Designing a minibinder against a phage virion morphogenesis protein

The target is a phage virion morphogenesis protein from bacteria, and the sequence used here may be a single domain of it.

Target sequence: MAFTLQFEVGGDVQLSRELRHISEGVKDFSVPLNLISRDFYEGQRATFEAEGAAEGKQKWPALSPAYRLWKDQRFPGRPLLVLRGNLSKAATDPKAPGAKHEVSKVQFRAGVDIPVNGWNLAALHQFGTRRMPQRKVIQLSEPQKLRWVQIFRRWYYELVAGTA

The binder is a helical miniprotein of 74 residues.

Starting sequence: QDDGYTDDQKEMRLATMANTLTEMGYSAKQVGDFLDSILAFAKENYGSPELKEYNGLSPEEIVDKFLKYLKENQ

Co-folded model of the target and the binder:
């Protein structure tokens, strides 16, 4: 089976602990998790637009300096296909082929899985290889984590106030 | 030419070949010449048994095989 990239809210230990503390006694978080899903994909689109450098994250390294030189000479002005190809679509649109997206009562999952011809392009970028630098296709920014905590806190406060 | 790879996969494979050649000590010009040559070879030999010998090879294996081809056909 090809490697699958997934993100769950529980993937960050501090974020998971904070959300679990808020969540004691509540069984259905689909409302804040759907808001988090929306913010996740907005962040993914910004990340691809900025070549990795959204919200204080590092710009992705070039695939290959010699390849870039050759491509710029032969095809001036043409964009990198990693930014506009099947990987980009799957990482920025939950309905695209290769996108893995689920929101349940207790979990948000998002990932990219495009194992075409034995080549899982998302995994190759996410972890890098001997010959290719790492480019994290899925990586949360610190501002994004803070927004997700705020989404949960505001929702829980409104839930508690509504029951009063 | 439909070899079963998407366009962004093809780009990744070409870039991996370029990094492989660079690590072997080739200059940026030599890498560019290699890329020109292998793309021309694939176009000229579309559907041929010679091109089919490259099916299933990793980018690194393609570099080794095509470099041998170029040396033998000088």
């Amino acid at each position: 089976m090809a490697f699958t990239l997934q993100f769950e809210v529980g993937g960050d230990v501090q974020l998971s602990r904070e959300l679990r503390h808020i969540s004691e006694g509540v069984k259905d978080f689909s409302v804040p998790l759907n808001l988090i899903s929306r913010d996740f994909y907005e962040g993914q689109r910004a990340t691809f637009e900025a070549e990795g450098a959204a919200e204080g994250k590092q710009k992705w390294p070039a695939l290959s300096p010699a390849y870039r030189l050759w491509k710029d000479q032969r095809f001036p002005g043409r964009p990198l296909l990693v930014l506009r190809g099947n990987l980009s679509k799957a990482a920025t649109d939950p309905k695209a082929p290769g996108a893995k997206h689920e929101v349940s009562k207790v979990q948000f999952r998002a990932g990219v899985d495009i194992p075409v011809n034995g080549w899982n392009l998302a995994a190759l970028h996410q972890f890098g290889t001997r010959r290719m630098p790492q480019r994290k296709v899925i990586q949360l920014s610190e501002p994004q984590k803070l927004r997700w905590v705020q989404i949960f806190r505001r929702w829980y406060y409104e839930l508690v106030a509504g029951t009063a | 030419q439909d070899d079963g790879y998407t366009d962004d996969q093809k780009e990744m494979r070409l870039a991996t070949m370029a990094n492989t050649l660079t690590e072997m000590g080739y200059s940026a010009k030599q890498v560019g010449d290699f890329l020109d040559s292998i793309l021309a070879f694939a176009k000229e030999n579309y559907g041929s048994p010679e091109l089919k010998e490259y099916n299933g090879l990793s980018p690194e294996e393609i570099v080794d095989k095509f470099l041998k081809y170029l040396k033998e056909n000088q």

The site spans helices and loops of the target. On one side, a helix presents A66, the aromatic Y67 and W70, and the basic K71 and R74. Target residues L80 to L87 offer both nonpolar side chains and backbone hydrogen-bonding groups, while W119, L121, L124, H125 and M132 form a largely hydrophobic patch near R131. The starting design meets this surface mainly with helix 1, and its helix 2 lies against the target helix that carries W70.

All structures and binding effects here are model predictions, and experiments might show something different. Each mutant is built from the working design, the best so far, and is compared with it.

1. D8V/E11M scores far below the starting design. Binder D8 originally hydrogen bonds to the backbone of target N86 and L87, while binder E11 bonds to target Y67 and the L81 backbone and forms a salt bridge with K71. Valine and methionine side chains can make none of these bonds, which probably explains why the mutant has no reliably predicted binding position. The starting design remains the working design.

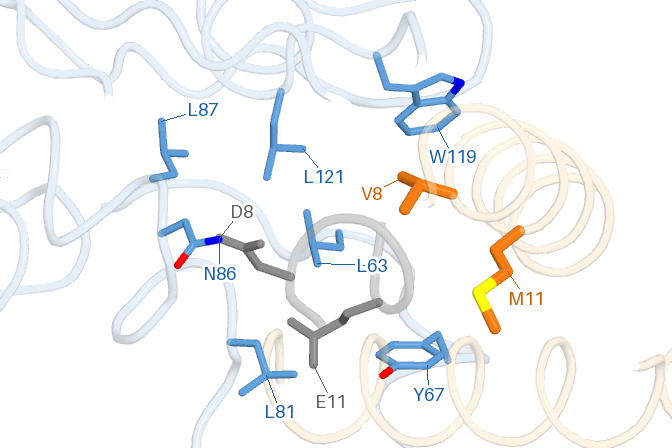
D8V/E11M laid onto the earlier pose near target Y67, L81, N86 and L87, with old side chains gray, new ones orange and target residues blue. Only one of the repeated predictions is pictured each time, with dashes for its possible hydrogen bonds; the discussion ignores those that don't recur across predictions.

2. M12R/L14S/V31Y is expected to be a much weaker binder, and its placement is uncertain. In the working design, M12 sits in the target's hydrophobic patch, L14 rests on target Y67 and V31 on target A66. Burying a charged arginine in the patch is a plausible cost, although the smaller serine and bulkier tyrosine may contribute.

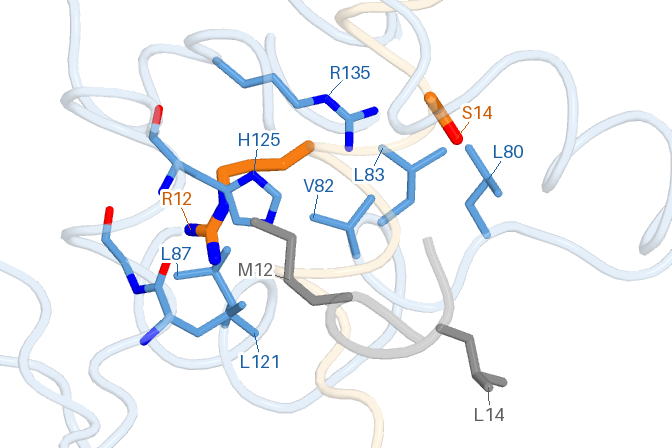
M12R and L14S overlaid on the earlier pose, with target V82, L87, L121 and H125.

3. D8E/E11I/L35V scores far below the working design, with no dependable model of the complex. Binder position 8 keeps its charge but lengthens, possibly spoiling its fit to the target backbone at N86 and L87. Isoleucine removes the polar group of binder E11, and valine shortens a side chain that lay against target W70. These effects cannot be separated.

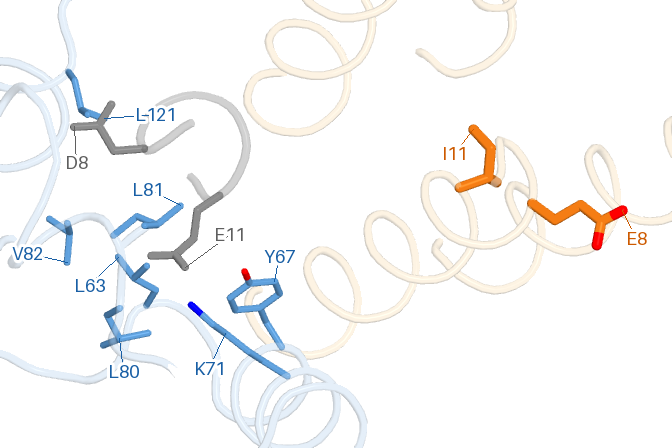
D8E and E11I placed on the earlier pose beside target Y67, K71, L81 and L121.

4. R13T/A15S is expected to be a weaker binder. Binder R13 leans on target W119, whereas the shorter T13 holds no lasting contact. Binder S15 keeps alanine's contact with target Y67 but exchanges L63 for M132. Nearby, binder M12 loses target W119 and binder Y5 loses target N117. Despite some new contacts elsewhere, looser packing on this loop or a hydroxyl in nonpolar surroundings may account for the decline.

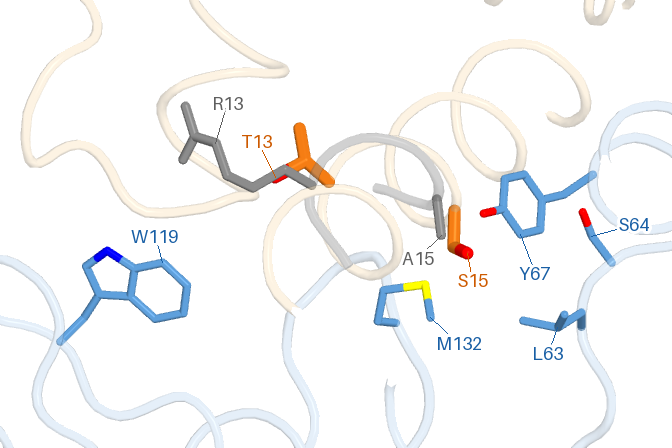
R13T/A15S with target L63, Y67, W119 and M132.

5. With E11K/N19H, the design scores far below the working design and can no longer be placed with confidence. Lysine puts a positive charge where binder E11 paired with target K71, so repulsion is likely. Histidine may also fail to reproduce the hydrogen bonds from binder N19 to target S64 and the backbone of L63 and R131.

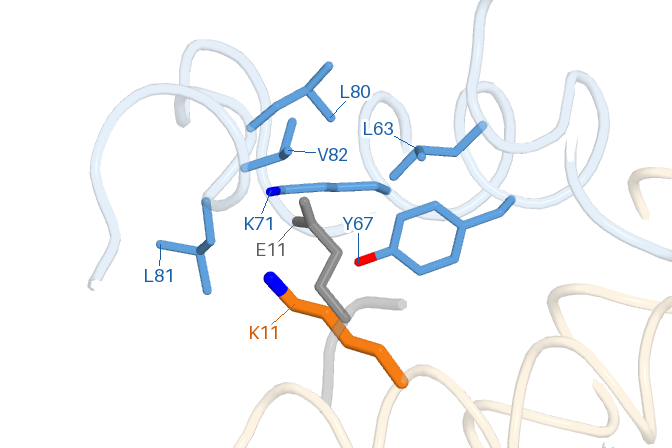
E11K superimposed on the earlier pose among target Y67, K71 and L81.

6. T16Y/T20D is expected to be a much weaker binder. Binder T16 lies against target R131, which binder T20 only grazes. An aspartate might seem a good partner for that arginine, but no trustworthy arrangement emerges for the mutant. One possibility is that tyrosine is too large for the space at position 16.

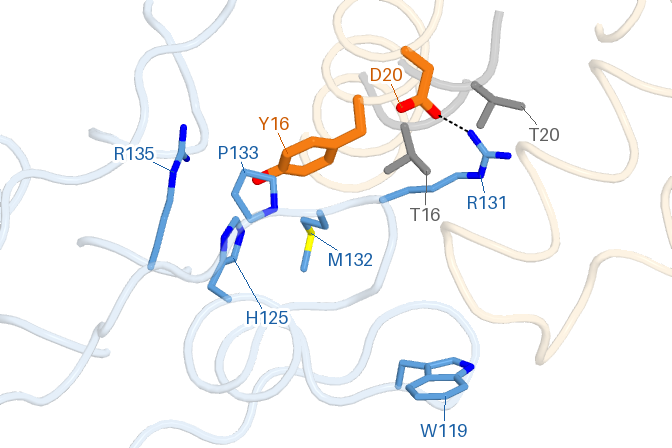
T16Y/T20D near target H125, R131, M132 and P133.

7. Y5Q/D7Q/A18T scores far below the working design, leaving the binding mode unresolved. Binder Y5 had covered target N117 and W119, binder A18 sat against target Y67, and binder D7 only brushed target L81. Losing the aromatic ring or crowding Y67 with a branched side chain could each be costly.

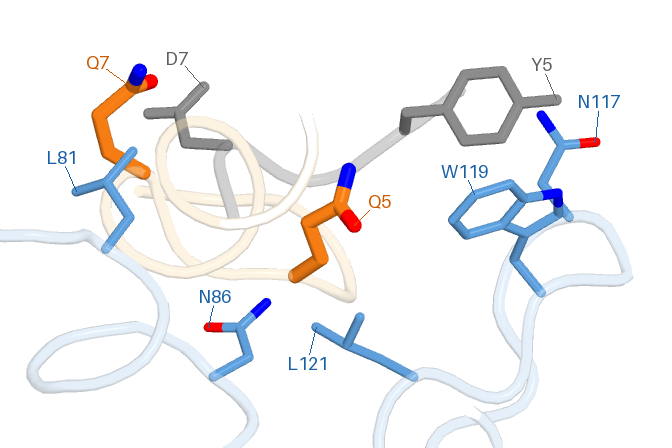
Y5Q and D7Q on the earlier pose, alongside target L81, N117 and W119.

8. E11K/M12V is expected to be a far weaker binder, and its contacts cannot be assigned. The charge facing target K71 is reversed again, while valine probably cannot reach as far as methionine toward target L121, L124 and H125. The mutant may therefore lose polar and hydrophobic anchors together.

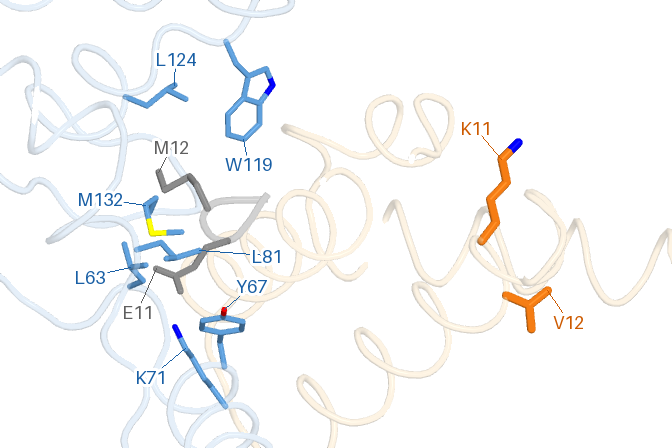
E11K/M12V laid over the earlier pose, with target Y67, K71, W119 and L124.

9. R13M/Q30E scores below the working design. Binder position 13 shifts from target W119 to V116, and position 30 makes no consistent contact before or after. Target W119 also loses its packing with binder M12 and its backbone hydrogen bond with binder Q9, though new contacts appear elsewhere. The contacts do not show which change is responsible.

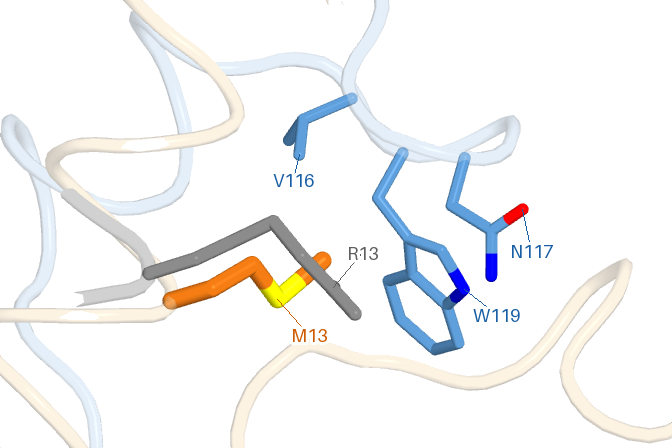
R13M beside target V116, N117 and W119.

10. A18V/E23D is expected to be a weaker binder. Binder V18 touches target A66 as well as Y67, and binder D23 retains the salt bridge to target R131 but loses glutamate's packing against it. Binder N19 gives up its bond to the target L63 backbone, and target W119 loses the same Q9 and M12 contacts as in mutant 9. The added bulk or the shorter acid may nudge helix 1 out of place.

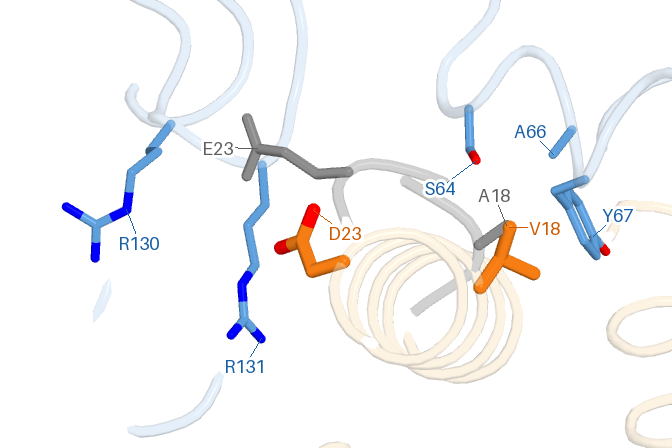
A18V/E23D with target A66, Y67 and R131.

11. M12V/N19G/L39F scores far below the working design and yields no convincing complex. Valine shrinks the binder's reach into the hydrophobic patch, glycine removes the side-chain hydrogen bonds of binder N19 and tends to destabilize helices, and phenylalanine enlarges a residue that met target W70. Any of these could contribute.

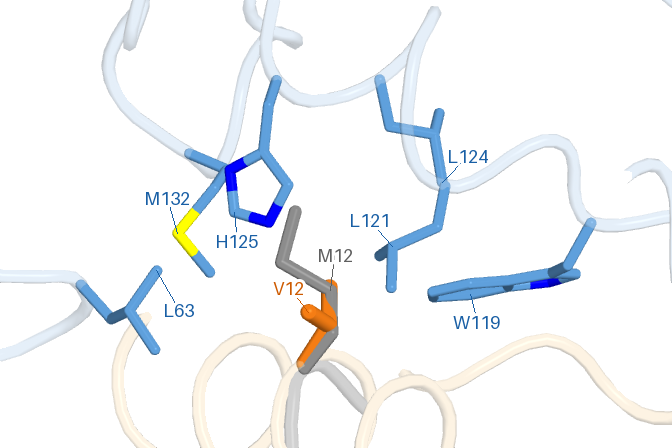
M12V set onto the earlier pose among target W119, L121, L124, H125 and M132.

12. D8W/N19D/L35M is expected to be a much weaker binder, with an undetermined position on the target. Tryptophan seems ill suited to the spot where the small binder D8 bonded to the backbone of target N86 and L87. The mutant also adds a charge near target S64 and alters the side chain facing target W70.

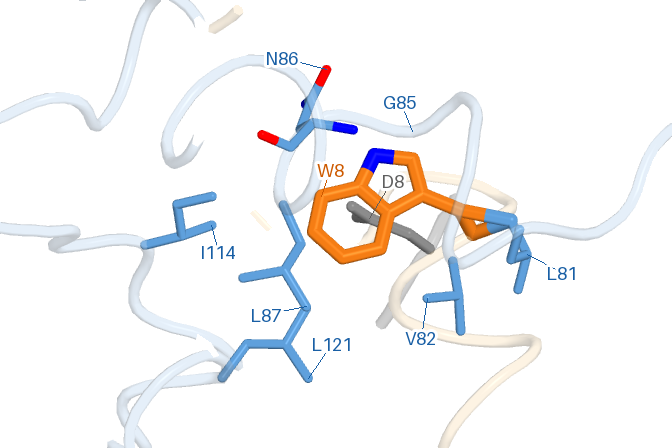
D8W near target L81, G85, N86, L87 and L121.

13. G32F/L35Y scores far below the working design, and its predicted placement is unreliable. Binder G32 had only marginal contact with target W70, while binder L35 rested against it. Two new aromatic rings may be more than the space around this tryptophan can hold.

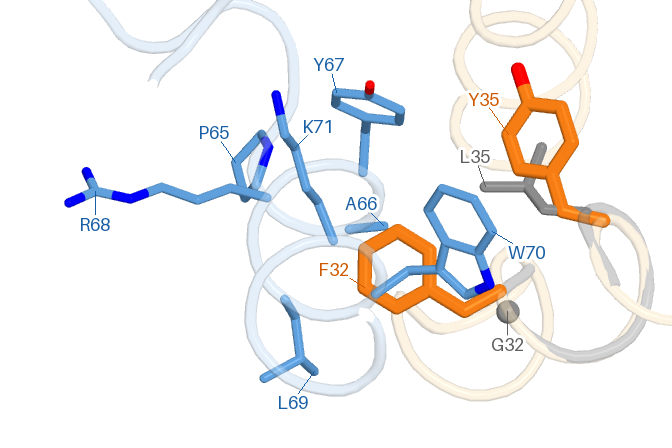
G32F/L35Y overlaid on the earlier pose by target A66, Y67, L69 and W70.

14. R13M/G32M/E60D scores above the working design. Binder M32 reaches target L69 and W70, adding a flexible nonpolar side chain where glycine had none. Binder E60 scarcely met target R131, but D60 lies against it and hydrogen bonds to target T129 and the backbone of R130 and R131. Binder M13 keeps the contact with target W119, while binder Q9 and N19 lose some hydrogen bonds. Since R13M also appears in mutant 9, the other two changes are likelier sources of the gain, though neither is tested alone. All three are carried forward.

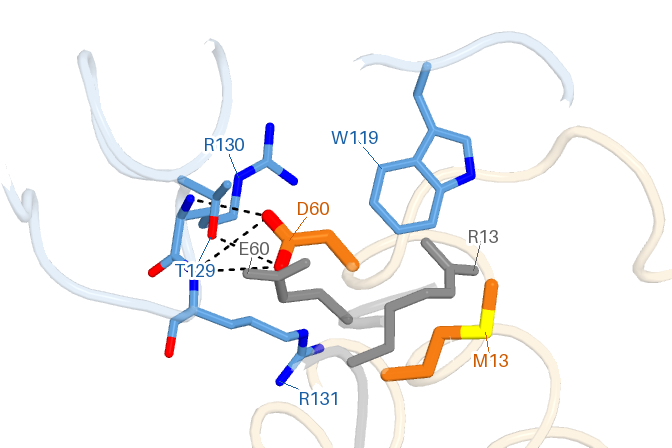
E60D and R13M, with the old binder laid onto the new pose, near target W119, T129, R130 and R131.

15. Y5M/D7N/L35F is expected to be a much weaker binder than the new working design. Binder M5 fails to hold target N117 and W119 as tyrosine did, and binder M13 also loses W119. Position 7 stays at the fringe of target L81. Binder F35 adds target Y67 to its W70 contact, while binder N19 loses its bond to the target R131 backbone. Together with mutant 7, this suggests that Y5 matters, although the larger residue at 35 may share the blame.

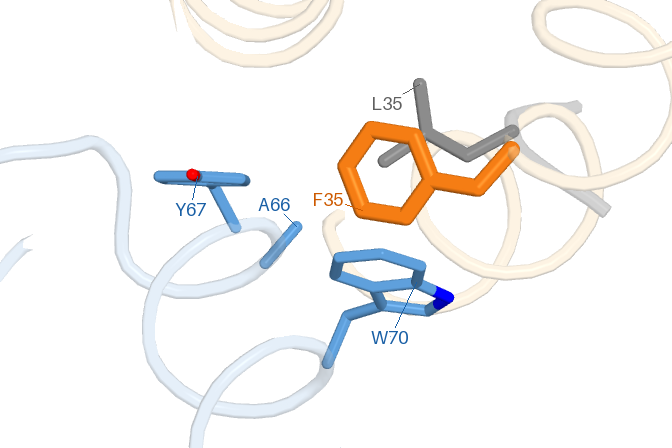
L35F with target A66, Y67 and W70.

16. D8G/A28L/S58V scores far below the working design, with no well-defined bound arrangement. Binder A28 and S58 only skimmed target A66 and W119, respectively. Removing the D8 carboxylate, and with it the bonds to the backbone of target N86 and L87, is the most plausible cause.

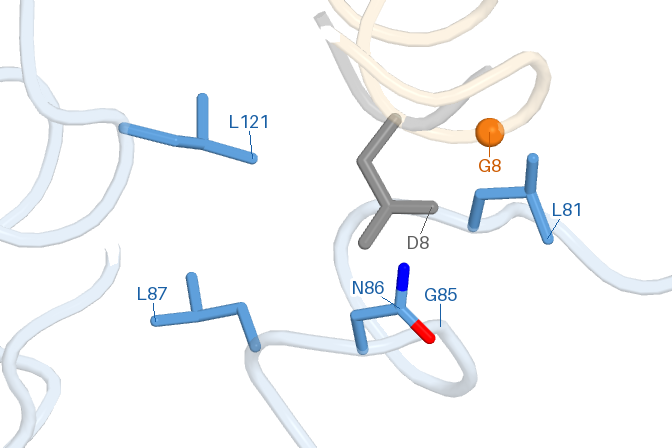
D8G placed on the earlier pose beside target G85, N86 and L87.

17. M12F/V31I is expected to be a stronger binder. In the working design, M12 now touches target L121, H125 and M132; F12 keeps these and extends to target W119, L124 and T129. Binder I31 meets target A66 just as valine did, and binder D60 loses its bond to target T129. Fuller coverage of the hydrophobic patch probably explains the gain, though isoleucine may help. Both changes join the working design.

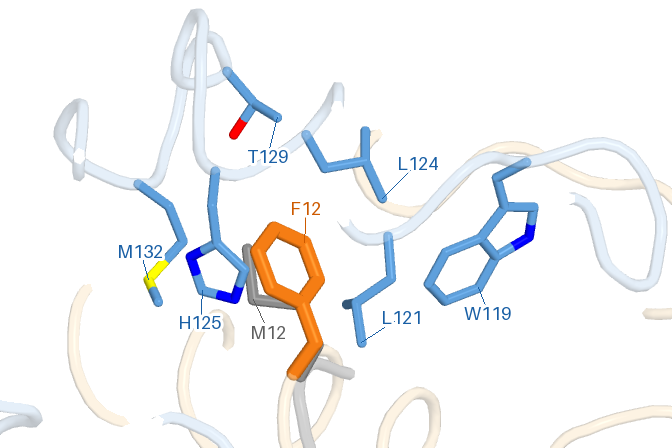
M12F among target W119, L121, L124, H125, T129 and M132.

18. D7E/T20I scores above the working design. Binder E7, like the aspartate before it, hardly reaches target L81. Binder I20 settles against target R131, which threonine only grazed, and binder E23 regains its salt bridge to that arginine, while a little packing is lost elsewhere. Isoleucine may support the arginine's nonpolar stem and so steady the charge pair. Both changes are kept.

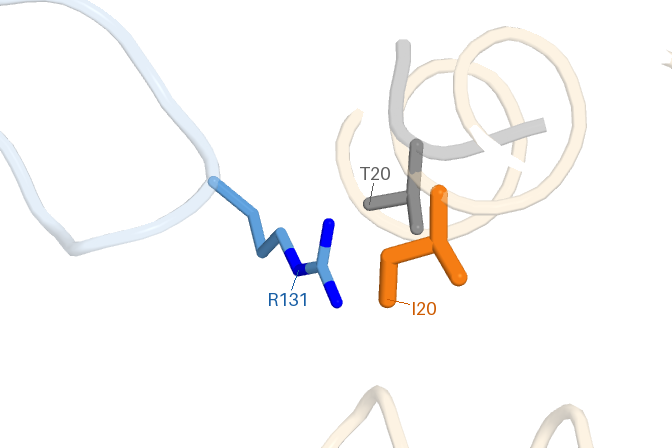
T20I beside target R131.

The best design is mutant 18, which carries D7E/M12F/R13M/T20I/V31I/G32M/E60D. It scores far above the starting design, and its interface is predicted with confidence.

Final sequence: QDDGYTEDQKEFMLATMANILTEMGYSAKQIMDFLDSILAFAKENYGSPELKEYNGLSPDEIVDKFLKYLKENQ

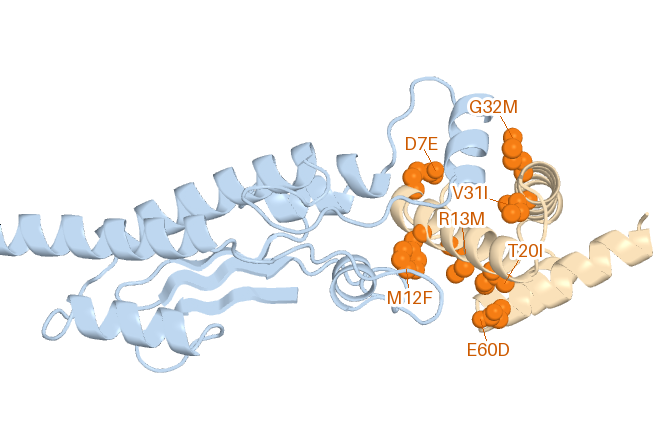
The whole final complex, with the target pale blue, the binder pale orange and side chains that differ from the start as orange spheres.

The predictions favor a binder whose helix 1 combines polar anchors with hydrophobic packing. Binder D8 supplies a short acid for hydrogen bonding at target N86, and binder E11 a longer one for target Y67, K71 and the L81 and V82 backbone. Next to them, a large nonpolar side chain, best represented here by F12, fills the patch around target W119 and L121. Binder Y5 covers target N117 and W119, and small alanines at 15 and 18 appear to suit the surface at target Y67.

Around target R131, the favored binder offers a nonpolar I20, acids at 23 and 60, a compact T16 and a hydrogen bond from N19. Along the target helix from A66 to R74, it offers nonaromatic hydrophobic side chains, I31, M32, L35 and L39, with D36 engaging target W70 and R74.

The predictions disfavor designs that replace binder Y5, D8, E11, N19 or L35, put a small or charged residue at 12, or add aromatic bulk at 16 or on the contact face of helix 2. Because every mutant combines changes, these preferences for individual positions remain inferences.